# A nanobody against the strand and helices of PqqD

The nanobody covered a β-strand of coenzyme PQQ synthesis protein D (PqqD) and a largely hydrophobic patch on the neighbouring helices. All structures and outcomes here were predicted by computer, and none was measured.

Target sequence: MTLIESSVMDLATTICRNPEIMFTELGDKTMTMNIETGNYHELNSIGSAIWREIEQPVQIDLLRDRLCNRYDVSPEQCLSEMSDFLTELSALQMVVVGKEPTGN

Starting nanobody: QVQLAETGGGLVQPGGARTLSCAASESLSNLKSMGWYRQAPGKPRELVAEISQSGGTNYGDSLKGRFTISRDNAANTVNLQMNNLAPEDTALYYCNAVKQGPLPTSFYWGQGTQVTVSS

Predicted structure:
Amino acid sequence: MTLIESSVMDLATTICRNPEIMFTELGDKTMTMNIETGNYHELNSIGSAIWREIEQPVQIDLLRDRLCNRYDVSPEQCLSEMSDFLTELSALQMVVVGKEPTGN
Amino acid sequence: QVQLAETGGGLVQPGGARTLSCAASESLSNLKSMGWYRQAPGKPRELVAEISQSGGTNYGDSLKGRFTISRDNAANTVNLQMNNLAPEDTALYYCNAVKQGPLPTSFYWGQGTQVTVSS
């Protein structure tokens, strides 16, 4: 119906790319595309870094720690911004949420 | 994810006018811009008009002021008024929206609506 009600993701949640999503890298950015609709998404350098980290399944807590170490940002801020981004990607069917793969 | 629905296409006589409308599934205030593109048989897709969140407009080079883009925030639509239509305006017209997020910039398309100007 509407956007998934947003809160920080459960730390034990596993996430990875939807393998059906086409993408290409251009500099420090990533372009992803849905071939059927023509919709596409340009990920900035931070979004692109997250996209690279989720090629294989990874738990949210580990992903947070990697990003916090890389960008020298508080764990709280990192988790919040990362969760918002990944929730948006899930709504766009660009990622697969693990453990309960169907999500809600 | 933004969904876009075009209406208003169809058959038009030369010299005629037509208004295309595009409804967005999100508030227009959440979108950086919306616009219209068209693709005629055998030609690449080209910009017709776009309107930014602030109301700035931009038009394709070949339209000579015959087309006007506007937004209706209450109806959550963007409209393209097309005047003095000619056979060369025959094309599939696509609505487009750009949504700027903190990490992604997303580009959404409608399915298109056909405008055919009889020759």

Numbering is sequential along each chain and follows no antibody scheme. The nanobody's CDR3 loop lay along the strand, with L103, T105 and F107 making main-chain hydrogen bonds to target N44, E42 and Y40, respectively. Each step began from the current lead, the best design up to that point.

1. L to Y at position 103, with F to V at position 107, was predicted to be unfavorable. Y103 lost the main-chain bond to target N44 and the packing against N44, I46 and G47, lying against D84 and F85. V107 kept its contacts with target Y40, so I suspect the tyrosine was too bulky.

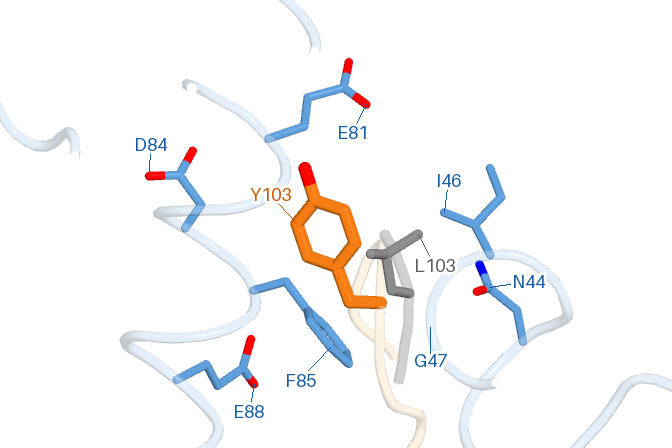
L to Y at position 103 near target N44, D84 and F85, with the old side chain gray, the new orange and the target blue. Only one of the repeated predictions is pictured each time, with dashes for its possible hydrogen bonds; only those that persist from model to model count as bonds in the text.

2. Following S to V at position 106 and F to K at position 107, the modelled complex was far less stable. S106 had hydrogen-bonded to target H41, and F107 had rested against target Y40. The variant could not be placed reliably, but losing the hydroxyl, the ring or both may have mattered.

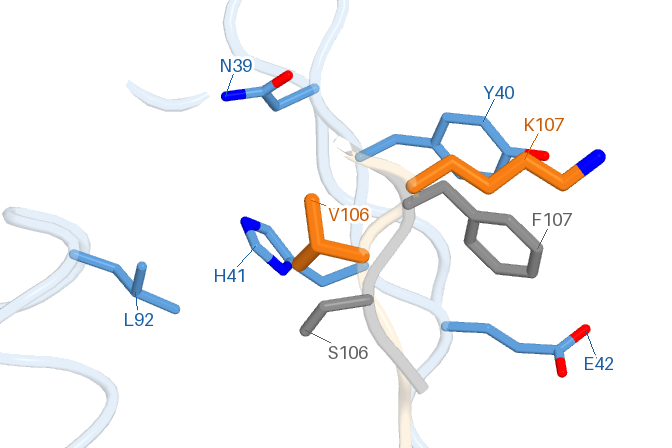
Substitutions to V106 and K107, overlaid on the lead beside target Y40 and H41.

3. The variant with S to R at position 106 and Y to W at position 108 was expected to bind far less avidly than the current lead. Y108 had touched target N39 and H41. No dependable binding mode emerged, perhaps because two larger side chains crowded that histidine.

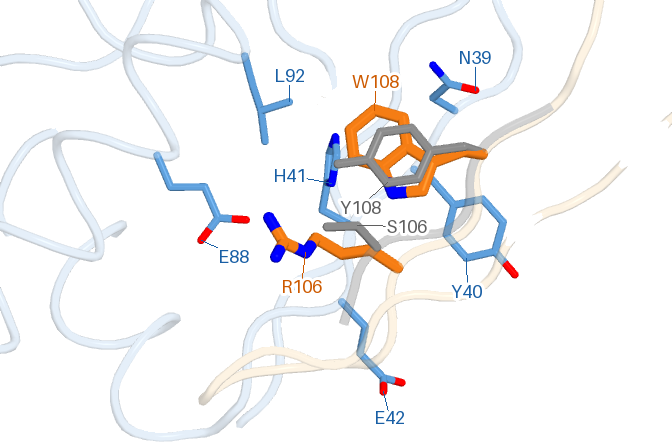
Substitutions to R106 and W108, overlaid on the lead beside target N39 and H41.

4. With S to H at position 106 and F to Y at position 107, computed affinity declined sharply, and the interface became uncertain. Tyrosine retained a ring to offer target Y40, making the replacement of the small serine beside target H41 the likelier cause.

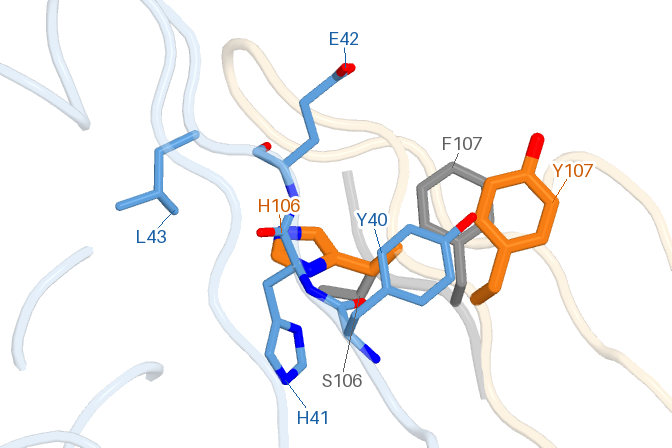
Substitutions to H106 and Y107, overlaid on the lead beside target Y40 and H41.

5. S to D at position 54, with L to T at position 103, was a predicted gain for binding. T103 gave up target I46 and G47, kept F85, and replaced the main-chain pairing with a side-chain bond to the N44 backbone. Binder P104 now also reached target E88 and L89. Position 54, in CDR2, made no lasting contact, though its contribution was not isolated. Both substitutions were carried forward.

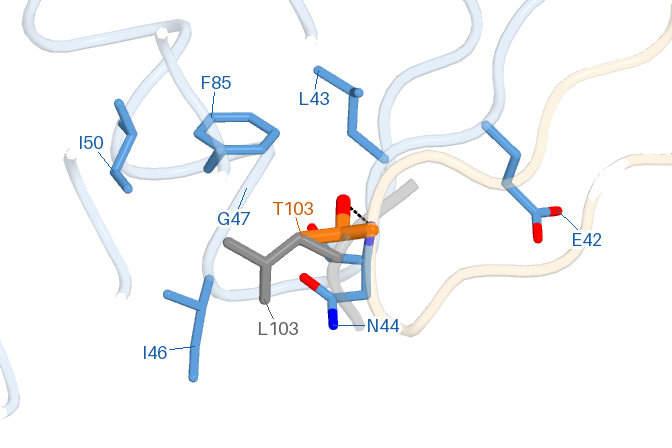
L to T at position 103 near target N44 and F85.

6. Given T to L at position 103 and F to Y at position 107, binding was expected to be essentially unaltered, and the lead stood. Leucine recovered its original contacts, binder P104 lost target L89, and Y107 met target Y40 as phenylalanine had. Threonine was apparently not essential.

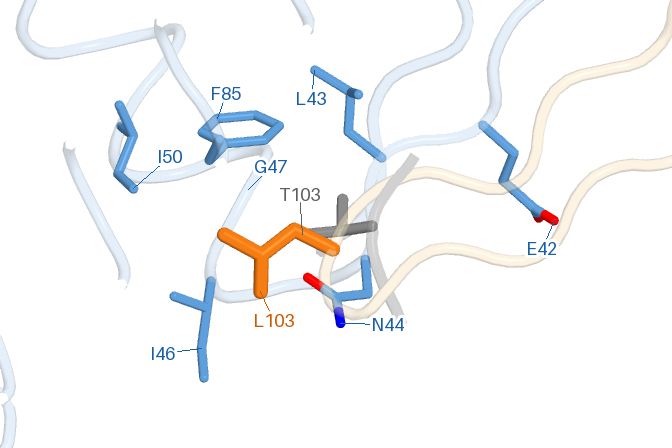
T to L at position 103 near target I46, G47 and F85.

7. T to L at position 103, with F to G at position 107, was computed to be strongly unfavorable, with no trustworthy placement. Only residue 107 differed from the previous variant, which implicated glycine. It had no side chain to lay against target Y40 and probably loosened the paired strand.

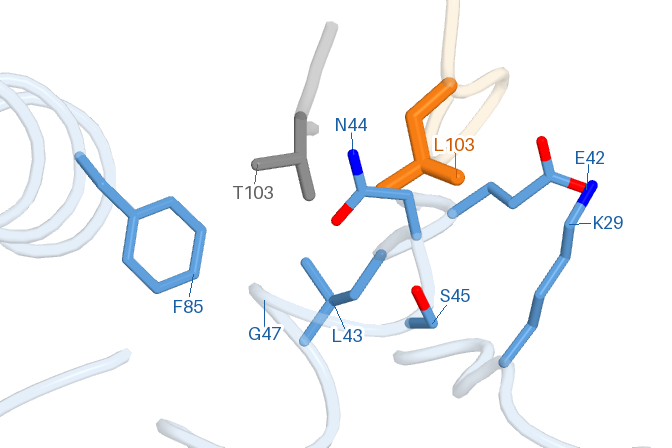
T to L at position 103, overlaid on the lead near target N44 and F85.

8. Following S to A at position 106 and F to Y at position 107, the predicted complex was far less stable and poorly defined. Y107 had been tolerated in step 6, so suspicion fell on alanine. Bulk could hardly be blamed, which suggested that serine's hydrogen bond to target H41 mattered.

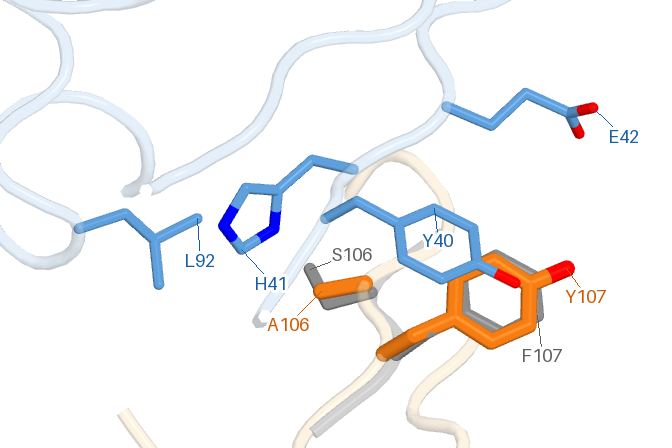
Substitutions to A106 and Y107, overlaid on the lead beside target Y40 and H41.

9. The variant with P to V at position 102 and T to L at position 105 was predicted to bind far less avidly. The original residues had bonded through their backbones to target N44 and E42. The new geometry was unreliable, but proline and β-branched threonine may have held the loop in shape.

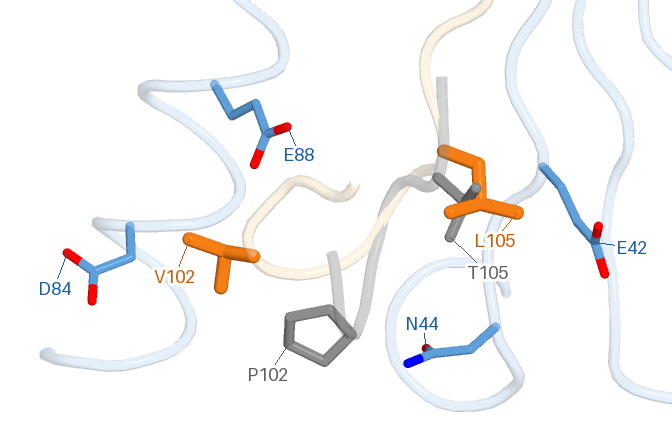
Substitutions to V102 and L105, with target E42, N44, D84 and E88.

10. With P to I at position 104 and F to H at position 107, computed affinity improved over the current lead. I104 added target L43 to proline's contacts with F85, E88 and L89. H107 kept the pairing and packing with target Y40 and gained a further hydrogen bond to it, while binder T103 switched to main-chain pairing with target N44. Either substitution could have helped, and both were kept.

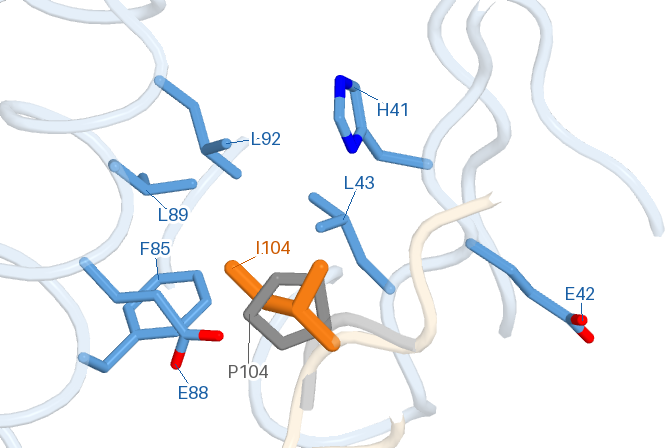
P to I at position 104 near target L43, F85 and L89.

11. I to K at position 104, with S to I at position 106, was a large predicted loss for binding. No credible arrangement was found. Lysine presumably brought charge into the hydrophobic patch around target L43 and F85, while isoleucine lacked a hydroxyl for target H41.

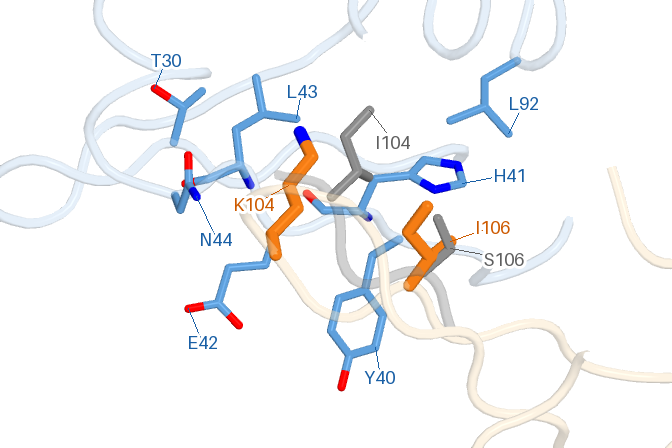
Substitutions to K104 and I106, overlaid on the lead near target H41 and L43.

12. Given S to A at position 33 and T to I at position 57, expected binding was about the same. These CDR1 and CDR2 positions had no persistent contact with the target before or after, and neither substitution was kept.

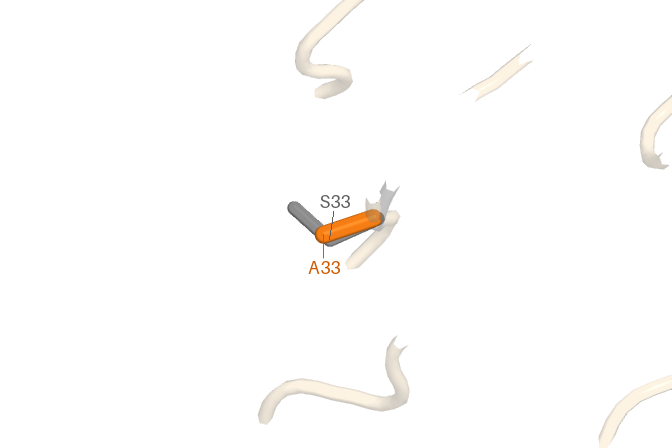
S to A at position 33, with no target residue near enough to draw.

13. G to K at position 101, with T to L at position 103, was predicted to be favorable. K101 settled against target E88, and binder K99 formed a salt bridge to that glutamate. L103 regained target I46 and G47, while binder I104 traded target E88 and L89 for H41. Leucine had brought no evident gain in step 6, hinting at a role for lysine, although the background differed. This variant became the current lead.

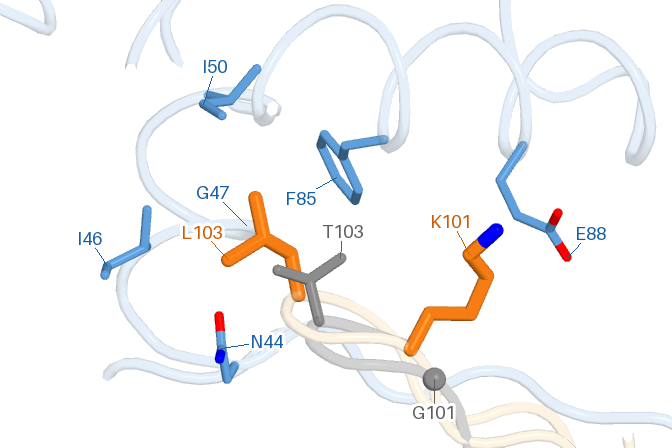
Substitutions to K101 and L103 near target I46, G47, F85 and E88.

14. Following H to F at position 107 and Y to Q at position 108, the modelled complex was less stable. F107 lost the extra hydrogen bond to target Y40. Y108 had by now spanned target N39, H41 and L92, whereas glutamine reached only N39. Either loss could have been responsible.

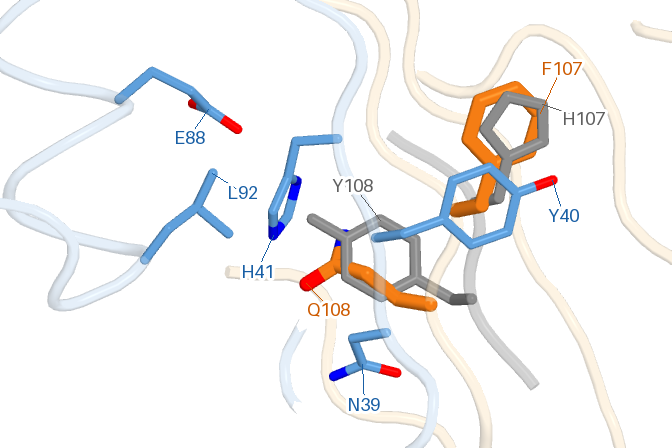
Substitutions to F107 and Q108 near target N39, Y40 and H41.

15. The variant with K to Q at position 99 and P to I at position 102 was expected to bind about as well as the current lead, and was not adopted. I102 preserved the backbone bond to target N44. Q99 only grazed target E88, and binder L103 lost target G47, so the salt bridge appeared dispensable.

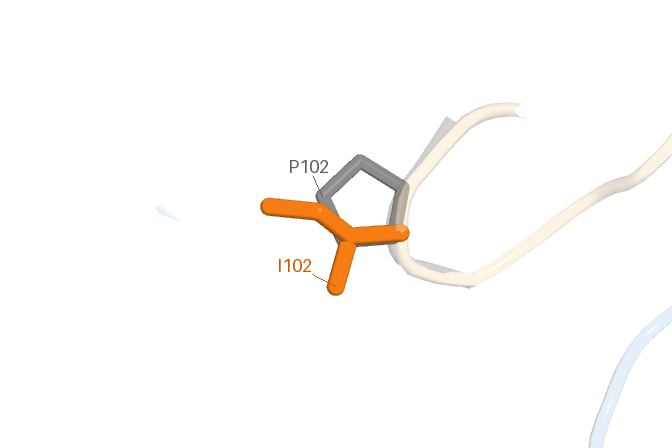
P to I at position 102, with no target residue within drawing range.

16. With S to L at position 29 and I to M at position 104, computed affinity was on par with the current lead, which stayed in place. Position 29, in CDR1, remained without a steady partner. M104 kept target H41, L43 and F85 and added E88, L89 and L92. The contacts did not explain why wider packing brought no gain.

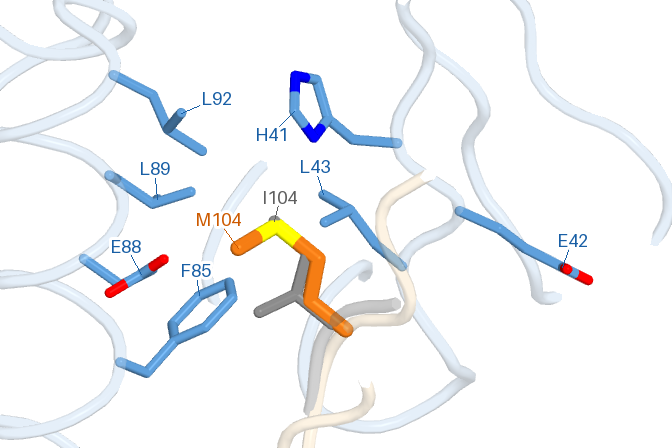
I to M at position 104 near target L43, F85, L89 and L92.

17. K to L at position 101, with Y to K at position 108, was a predicted loss for binding. L101 still touched target E88, though without a complementary charge. K108 kept target N39 but lost H41 and L92, as glutamine had in step 14. That parallel suggested the ring mattered, although neither step isolated it.

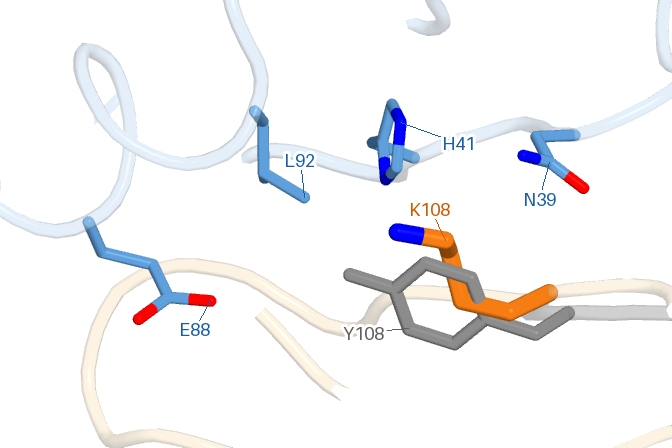
Y to K at position 108 near target N39, H41 and L92.

The best design came from step 13. It differed from the start by D54, K101, I104 and H107, with leucine restored at position 103. Its interface was confidently modelled, and its predicted binding was far better than the starting nanobody's.

Final nanobody: QVQLAETGGGLVQPGGARTLSCAASESLSNLKSMGWYRQAPGKPRELVAEISQDGGTNYGDSLKGRFTISRDNAANTVNLQMNNLAPEDTALYYCNAVKQKPLITSHYWGQGTQVTVSS

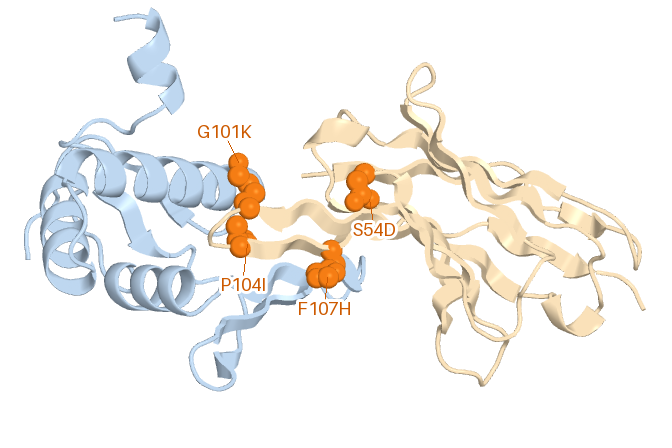
The final complex, with PqqD pale blue, the nanobody pale orange and side chains differing from the start as orange spheres.

Overall, the predictions favored a CDR3 whose backbone paired with target Y40, E42 and N44. Along that strand they favored serine at binder position 106 for target H41, a ring at 107 for target Y40 (histidine added a hydrogen bond), and tyrosine at 108 across target N39, H41 and L92. Toward the helices they favored leucine or threonine at binder position 103 and isoleucine or methionine at 104, both against target F85, and probably lysine at 101 beside target E88.

The clearest things to avoid were glycine at binder position 107 and replacement of S106, since every variant lacking that serine fared far worse. Tyrosine at 103, lysine at 104, glutamine or lysine at 108, and valine at 102 together with leucine at 105 were also disfavored, though each was seen only alongside another substitution.